The target is a HEAT repeat domain-containing protein.

Target sequence: MNGNGNNFSNWEGEAFEEMLFDYLDNGYLENIITFFEHEPEQIKLIPKMLADERLRVKVGAFAIIEELKVKNPVALQEIVPDIIKLLNSKEKNVRGDAAYALEIIGNKEARPALIEALTKEEDPQVKEFIEDALKSIQ

Starting binder, a nanobody, with each chain numbered sequentially from its first residue: EVQLQESGGGLVQAGGSLRLSCAASGSDFSEKDMGWYRQAPGKQREVVAVIFSGGYPNYVDSVKGRFTISRDNAKNTVYLQMNSLKPEDTAVYYCNVLDYPSGFEGEWGKGTLVTVSS

Predicted complex (target, then binder):
């Protein structure tokens, strides 16, 4: 996606997000990573990708997190608070996605939220994923 | 080079259960993300479930709550437990190494046929 000059403010709103998620669903991961390198504030869309119903979008989000852990770890840490919010989702699969994403990122500041989520969690599989994240984040 | 062999398919009535196995040979199975895919007659092959190397699973909506993907790294095997089967689950099921952006890494095997009768 080529913008005119240096103004990227035209890339916003739900239509833009839908286009980006469709691109990811069609397997254009490298294009999305390149986009985030030029638009680092858009990395805040990754928590929305984790909550998307489409499996390929979710898997792509995890792949992006793994790449950013290497290429831009500072920017990756900025999305930890929004991923922590997903630990409170009504959907158990989203709570599990959040726990696994926090495990990959490895930010120790997520530990208090993971401990709190563990005390409230009733699904045995999600509990196990939260426990795994806590073991990994030391 | 990873070689994959699917098994466990068969004919089952709607509401029934089947357990599929995917035996991997070759190197470094425990470090690979794995997926189960299916192809119904006349349709494109689609991903059904994935399991990351760390054991975290994920599913498409149409099988959530009915299918469970798991792995046994000691046996280099991925499983798909399919419960509450429906006729629309009828397909040839394949496993593969998950790869981006293509969605798979290796060559497809012969798969294992699952037929769900009404």
């Amino acid at each position: 996606m080529n913008g005119n000059g240096n103004n990227f403010s035209n890339w916003e709103g739900e239509a833009f997000e839908e286009m980006l998620f469709d691109y990811l669903d069609n397997g254009y991961l490298e294009n999305i990573i390149t986009f985030f390198e030029h638009e680092p504030e858009q990395i805040k869309l990754i928590p929305k990708m984790l909550a998307d119903e489409r499996l390929r979008v979710k898997v792509g989000a995890f792949a992006i997190i793994e790449e950013l852990k290497v290429k831009n770890p500072v920017a990756l840490q900025e999305i930890v608070p929004d991923i922590i919010k997903l630990l409170n989702s009504k959907e158990k699969n989203v709570r599990g996605d959040a726990a696994y994403a926090l495990e990959i990122i490895g930010n120790k500041e997520a530990r208090p939220a993971l401990i709190e989520a563990l005390t409230k969690e009733e699904d045995p599989q999600v509990k196990e994923f939260i426990e795994d994240a806590l073991k990994s984040i030391q | 080079e990873v070689q994959l062999q699917e098994s466990g398919g068969g004919l089952v009535q709607a509401g029934g259960s089947l357990r599929l196995s995917c035996a991997a040979s070759g190197s470094d199975f425990s470090e690979k993300d794995m997926g189960w895919y299916r192809q119904a007659p006349g349709k494109q092959r689609e991903v059904v479930a994935v399991i990351f190397s760390g054991g975290y699973p994920n599913y498409v909506d149409s099988v959530k709550g009915r299918f469970t993907i798991s792995r046994d790294n000691a046996k280099n095997t991925v499983y798909l437990q399919m419960n509450s089967l429906k006729p629309e689950d009828t397909a040839v099921y394949y496993c593969n190494v998950l790869d981006y952006p293509s969605g798979f890494e290796g060559e497809w095997g012969k798969g294992t046929l699952v037929t769900v009768s009404s």

Nothing here has been measured in a laboratory: the structures are a model's predictions, and each effect is called from how the model rates the interface.

## F52V with G54A

The first variant carries two CDR2 mutations, F52V and G54A, and its predicted effect is strongly negative. In the incumbent, here the starting design, binder F52 lies against V59, F62 and Y100 of the target, while binder G54 only grazes target Y100. The model finds no dependable placement for the variant, so the new residues have no contacts to describe. One plausible reason is that V is smaller than F and lacks its aromatic ring, leaving the greasy patch on the target less well covered. With both mutations made together, the loss cannot yet be assigned to either. The incumbent stays.

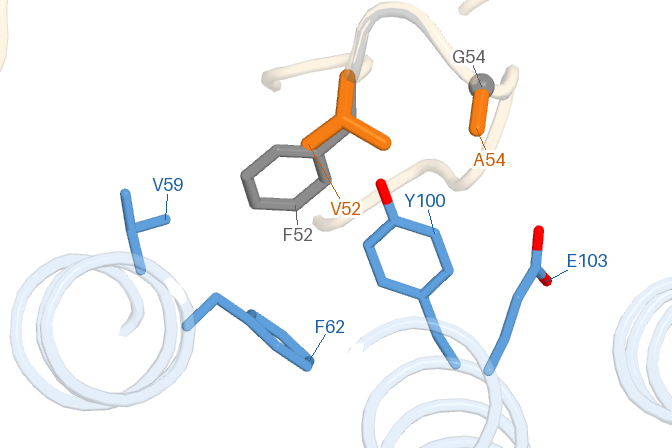
Close-up of F52V and G54A laid onto the earlier design's pose, with the old side chains gray, the new ones orange and target residues V59, F62, Y100 and E103 blue. Each close-up shows one of several predicted models, with close polar atoms joined by dashes; some don't hold up in repeat predictions, and the text doesn't count them.

## G55R

The next variant makes one mutation in CDR2, G55R, and the modelled interaction gets much weaker. Binder G55 has no lasting contact with the target in the incumbent, so no known interaction is being removed. The variant again lacks a trustworthy pose, and the contacts do not explain the result. R is far larger than G and carries a positive charge, so it may disturb the loop or its surroundings, but that is only a guess. The lesson is that a residue without contacts is not automatically free to change. The incumbent is kept.

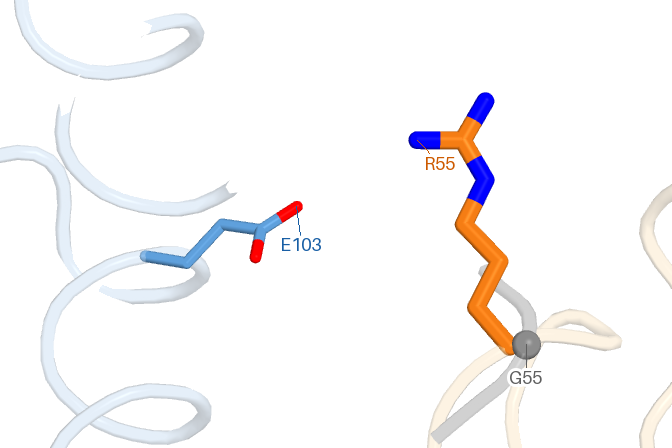
Close-up of G55R laid onto the earlier design's pose, with target residue E103 drawn.

## F52K with S102G

This variant combines F52K in CDR2 with S102G in CDR3, and the pair is predicted to be very harmful. Binder F52 sits against target V59, F62 and Y100, and binder S102 comes only marginally close to target R56. No reliable pose emerges for the variant. K puts a positive charge where the incumbent has a nonpolar aromatic ring, which probably suits the greasy V59 and F62 poorly. The share owed to S102G remains unknown, because the two mutations are not separated. The incumbent does not change.

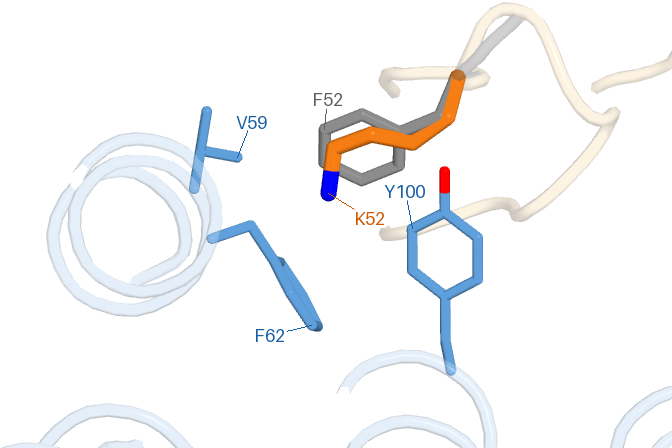
Close-up of F52K laid onto the earlier design's pose, with target residues V59, F62 and Y100 drawn.

## F52L

Here F52L is made alone, and its predicted effect is strongly negative. L is nonpolar, like F, yet the model cannot place the variant with confidence. The side chain being replaced is the one that covers target V59, F62 and Y100. Since L keeps the greasy character but not the aromatic ring, the result suggests that hydrophobicity alone is not enough at binder position 52. This fits the failures of the variants containing V and K there. The incumbent remains in place.

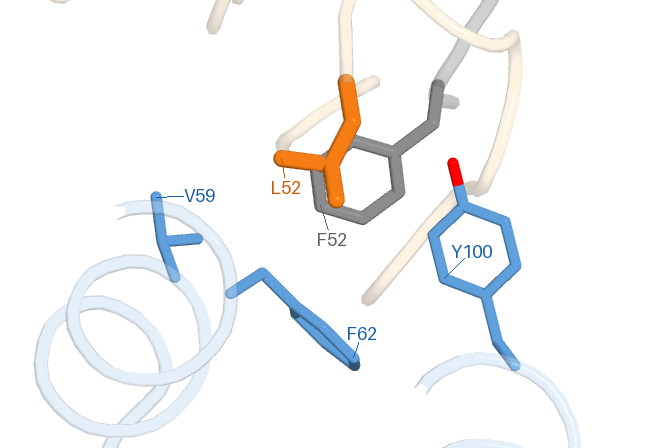
Close-up of F52L, with target residues V59, F62 and Y100 drawn.

## G54A

G54A now appears by itself, and it is predicted to be harmless, with essentially no change in either direction. Binder G54 only brushes target Y100, and A54 does the same. The added methyl group is small and nonpolar, and seems to bring neither a useful new contact nor a problem. This also informs the first variant: since G54A is tolerated alone, F52V is the likelier source of that loss, although an effect of the combination cannot be excluded. With no gain to carry forward, the incumbent keeps G54.

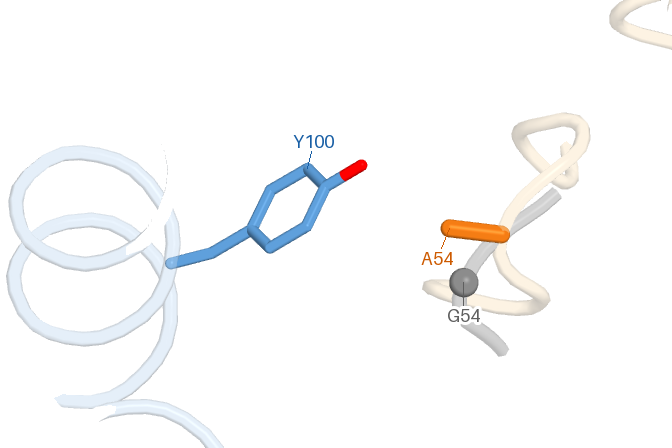
Close-up of G54A, with target residue Y100 drawn.

## Y100L

This variant changes CDR3 with Y100L, and the modelled interaction gets much weaker. The residue is the binder's Y100, not the target residue of the same name. In the incumbent it lies against target L29, V59 and A63. Those neighbors are all nonpolar, so L might look acceptable, but the variant yields no credible pose. L is smaller than Y and has neither its ring nor its hydroxyl, and losing some of that reach or polarity may matter. The incumbent keeps binder Y100.

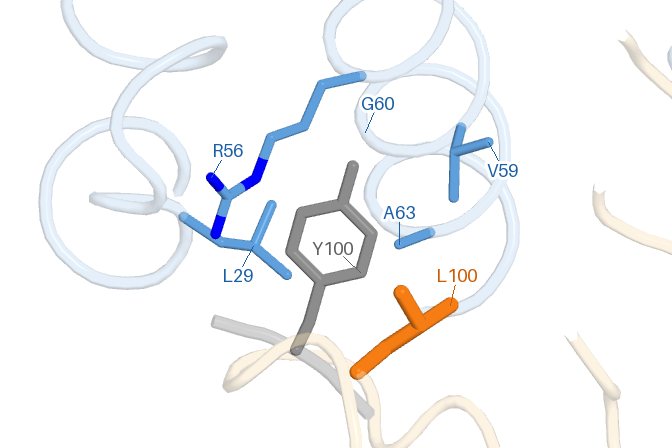
Close-up of binder Y100L laid onto the earlier design's pose, with target residues L29, R56, V59, G60 and A63 drawn.

## N58Y

N58Y, in CDR2, is predicted to be very harmful. Binder N58 does two jobs in the incumbent: it rests against target L55 and hydrogen-bonds to target D97. Y could in principle offer both a surface for packing and a polar group, but the model gives no pose worth trusting. Its much larger aromatic side chain may simply be too bulky for this spot. The incumbent continues with N58.

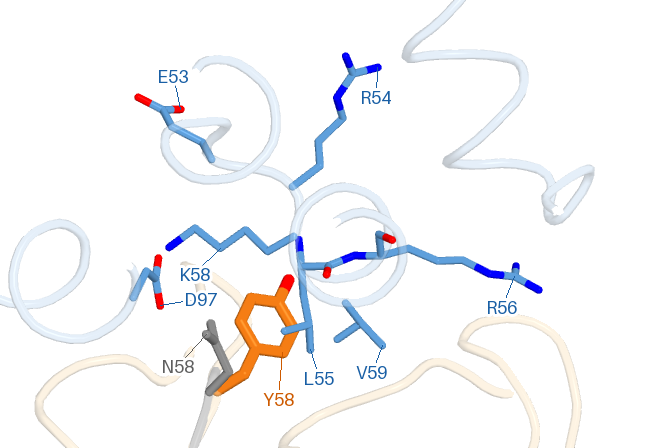
Close-up of N58Y laid onto the earlier design's pose, with target residues E53, R54, L55, R56, K58, V59 and D97 drawn.

## Y56M

Y56M replaces a heavily engaged CDR2 residue, and its predicted effect is plainly negative. Binder Y56 touches target F62, G96, D97, Y100 and F129. Its side chain also hydrogen-bonds to the backbone of G96 and D97 and to the side chain of D97. M could supply some nonpolar contact, but it has no hydroxyl with which to replace those hydrogen bonds, a likely part of the loss. The variant's own pose is too uncertain to show what M56 touches. The incumbent holds.

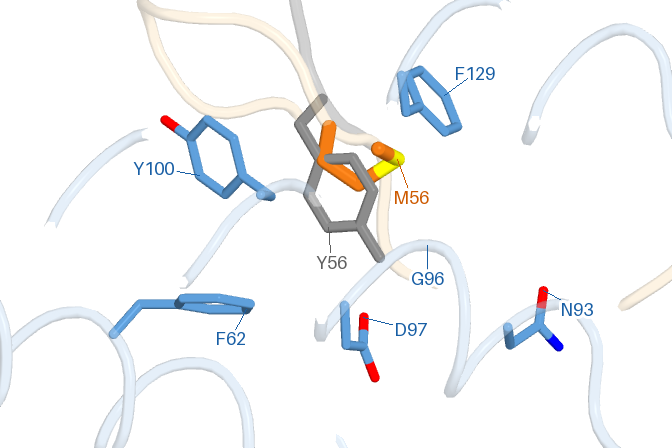
Close-up of Y56M laid onto the earlier design's pose, with target residues F62, N93, G96, D97, Y100 and F129 drawn.

## Y56N

At the same binder position, Y56N makes the modelled interaction much weaker. N is polar and can hydrogen-bond, but it is small and has no aromatic ring to spread across target F62, Y100 and F129. Again there is no convincing pose from which to read new contacts. Taken with Y56M, the result suggests that neither greasy bulk alone nor polarity alone replaces Y, which combines the two. The incumbent is unchanged.

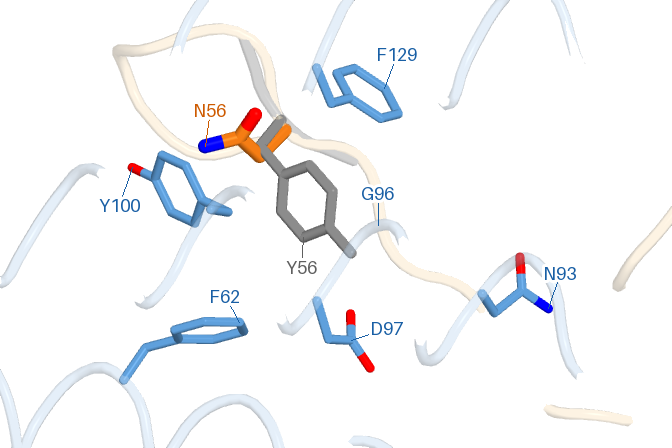
Close-up of Y56N laid onto the earlier design's pose, with target residues F62, N93, G96, D97, Y100 and F129 drawn.

## G54S

G54S returns to a CDR2 position already tried with A, and it is predicted to be helpful, a clear gain. Binder G54 hardly meets target Y100, whereas S54 both rests against that residue and hydrogen-bonds to it. The small hydroxyl is the probable advantage, since A54, similar in size but nonpolar, leaves the prediction unchanged. This variant becomes the incumbent, and S54 is carried forward.

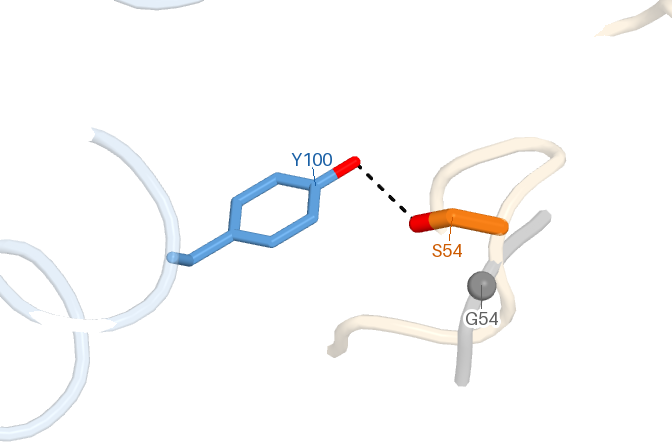
Close-up of G54S, with target residue Y100 drawn.

## N58L with L98F

This variant joins N58L in CDR2 to L98F in CDR3, and the predicted effect of the pair is clearly positive. In the incumbent, binder N58 rests against target L55 and hydrogen-bonds to target K58 and D97. L58 gives up those hydrogen bonds but lies against L55, K58, V59 and F62. At position 98, both L and F make only marginal contact with target V59, and binder V47 loses its contact with target L55. Wider nonpolar coverage by L58 may outweigh the lost polar contacts, but the two mutations are not tested apart. Both enter the new incumbent.

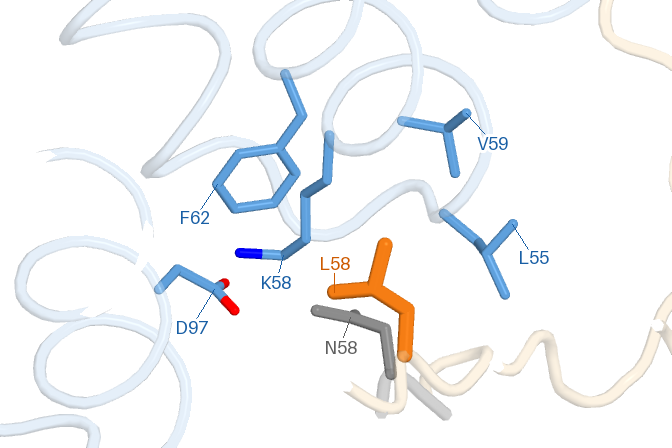
Close-up of N58L, with target residues L55, K58, V59, F62 and D97 drawn.

## Y100R

Y100R revisits the CDR3 position where L failed, and the modelled interaction gets clearly stronger. Before the mutation, binder Y100 lies against target L29 and V59. R100 gives up L29, stays against V59 and forms a salt bridge with target E66. Nearby, binder P101 gains contact with target E30. The attraction between positive R and negative E66 is a likely source of the gain, and it is something L could not provide. The variant becomes the incumbent, now with R100.

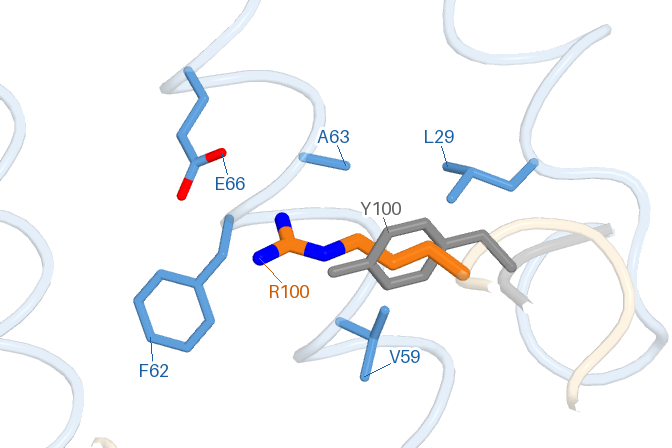
Close-up of binder Y100R, with target residues L29, V59, F62, A63 and E66 drawn.

## F98G

F98G strips the side chain from a CDR3 residue, and it is predicted to be harmful. In the incumbent, F98 rests against target V59; G98 has no stable contact with the target. The change spreads: binder R100 loses V59 and P101 loses E30, although V47 regains L55. Removing a large nonpolar side chain probably costs both direct contact and support for the neighboring loop. The incumbent retains F98.

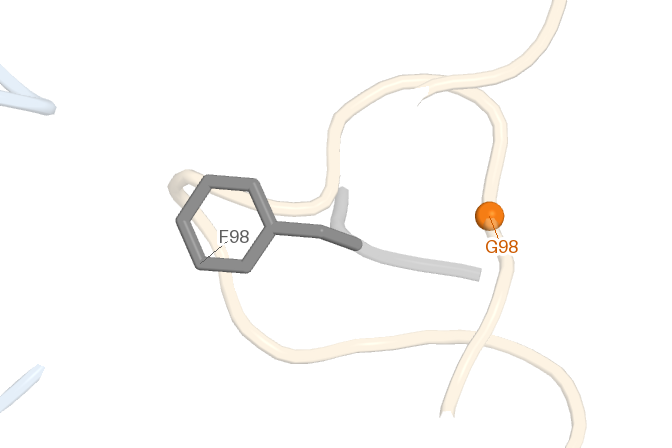
Close-up of F98G, with the old binder laid onto the new pose and no target residue close enough to be drawn.

## L58F

With L58F, the predicted effect is strongly negative. This is puzzling from the contacts at the site itself, because F58 touches the same target residues as L58: L55, K58, V59 and F62. The recorded difference lies next door, where binder Y56 loses its contact with target F62. The bulkier ring may crowd that neighbor, but this one lost contact does not clearly account for so large a drop. N58Y, the other aromatic replacement tried here, also failed. The incumbent keeps L58.

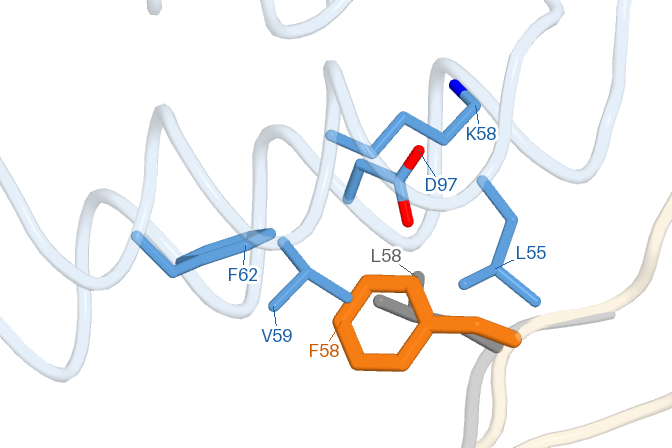
Close-up of L58F, with target residues L55, K58, V59, F62 and D97 drawn.

## F98S

F98S puts a small polar residue in CDR3, and the modelled interaction gets weaker. Like G98, S98 has no lasting contact with the target, so the touch on V59 disappears. Binder R100 also shifts partners: it leaves V59 and E66, and instead meets L29 and forms a salt bridge with E30. P101 loses E30, while V47 regains L55. A salt bridge therefore survives in a new place, yet the prediction still falls, perhaps because S cannot replace the nonpolar bulk of F. The incumbent stands.

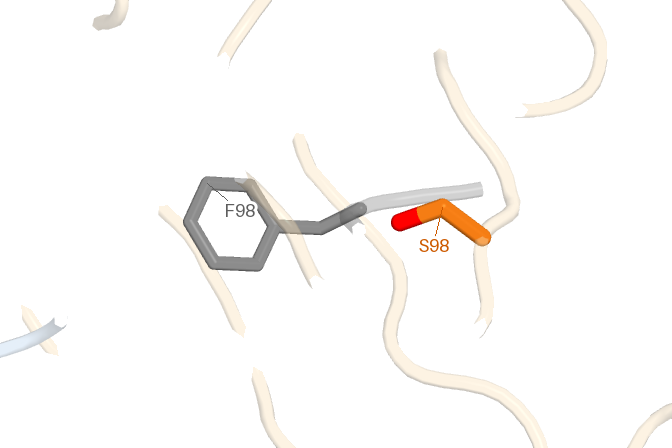
Close-up of F98S, with the old binder laid onto the new pose and no target residue close enough to be drawn.

## F52L in the current incumbent

F52L is tried again, now alongside S54, L58, F98 and R100, and it is predicted to be very harmful. This time the contacts can be read. F52 covers target V59, F62 and Y100, but L52 keeps only Y100. The smaller, non-aromatic side chain probably cannot cover the same patch, and the other mutations do not compensate. F52 stays in the incumbent.

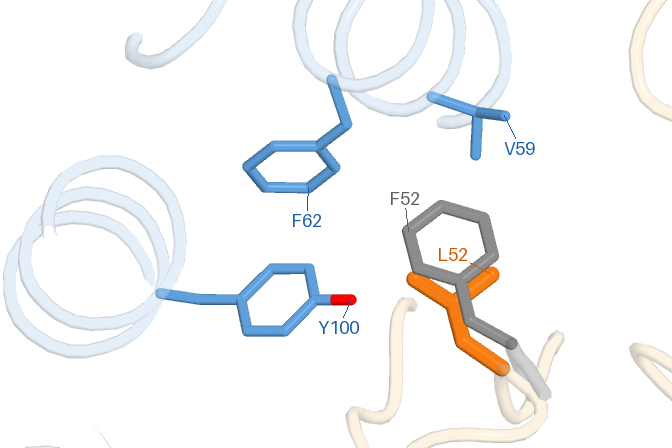
Close-up of F52L in the later design, with target residues V59, F62 and Y100 drawn.

## S54L with G103K

This variant pairs S54L in CDR2 with G103K in CDR3, and the predicted effect is strongly negative. S54 rests against target Y100 and hydrogen-bonds to it; L54 loses the hydrogen bond and keeps only a faint touch. At position 103, G lies at the edge of target R56, while K sits at the edge of target N26. Replacing a small polar residue with a larger nonpolar one likely contributes, but the separate effects are unknown. The incumbent is not replaced.

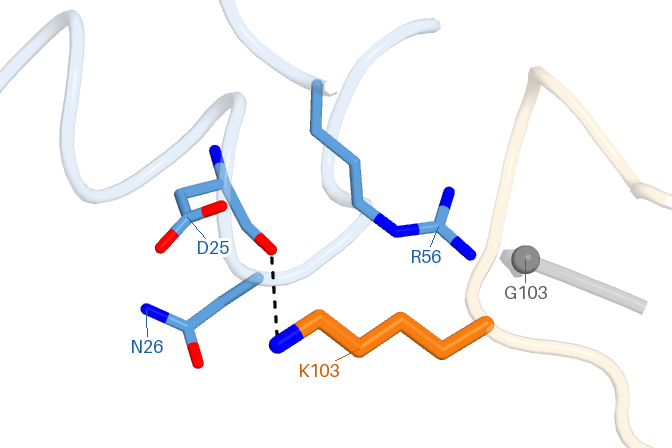
Close-up of G103K, with target residues D25, N26 and R56 drawn.

## The final design

The overall best is the incumbent with G54S, N58L, L98F and Y100R, and its modelled interaction is much stronger than that of the starting design.

Final binder sequence: EVQLQESGGGLVQAGGSLRLSCAASGSDFSEKDMGWYRQAPGKQREVVAVIFSSGYPLYVDSVKGRFTISRDNAKNTVYLQMNSLKPEDTAVYYCNVFDRPSGFEGEWGKGTLVTVSS

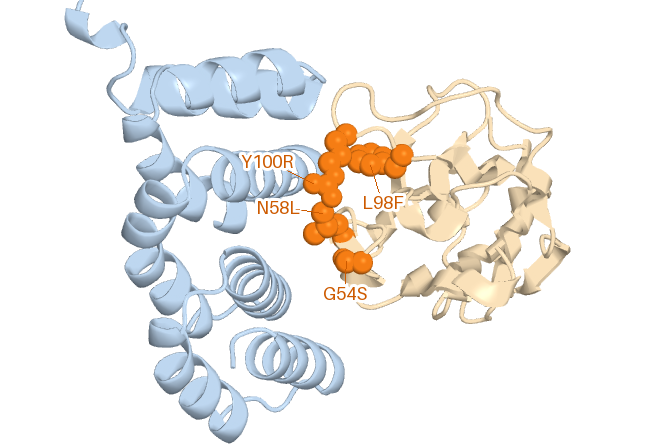
The whole final complex, with the target pale blue, the binder pale orange and the side chains that differ from the start shown as orange spheres.

## What this target wants from a binder

The predictions favor a CDR2 that covers the target's nonpolar surface while meeting its polar groups. At binder position 52 they favor F, against target V59, F62 and Y100; V, L and K all appear in losing variants, and L fails alone in two backgrounds. At position 56 they favor Y, whose ring and hydrogen bonds are not replaced by M or N. At position 54, a small polar S is favored for its contact with target Y100; A is neutral, and L appears only in a losing pair. G55 is best left alone on present evidence, though only R has been tried.

Position 58 seems to suit the mid-sized, nonpolar L near target L55, K58, V59 and F62, while the aromatics Y and F are disfavored. The benefit of L58 over N58 remains tied to L98F. In CDR3, F98 is favored over G and S, but its advantage over L is not isolated. At position 100, R is favored where it can pair with the negative charge of target E66, and L is not.

In short, the predictions favor aromatic F and Y at 52 and 56, a small hydroxyl at 54, nonpolar side chains at 58 and 98, and a positive charge at 100. They advise against shrinking or charging position 52, placing a bulky aromatic at 58, or emptying position 98.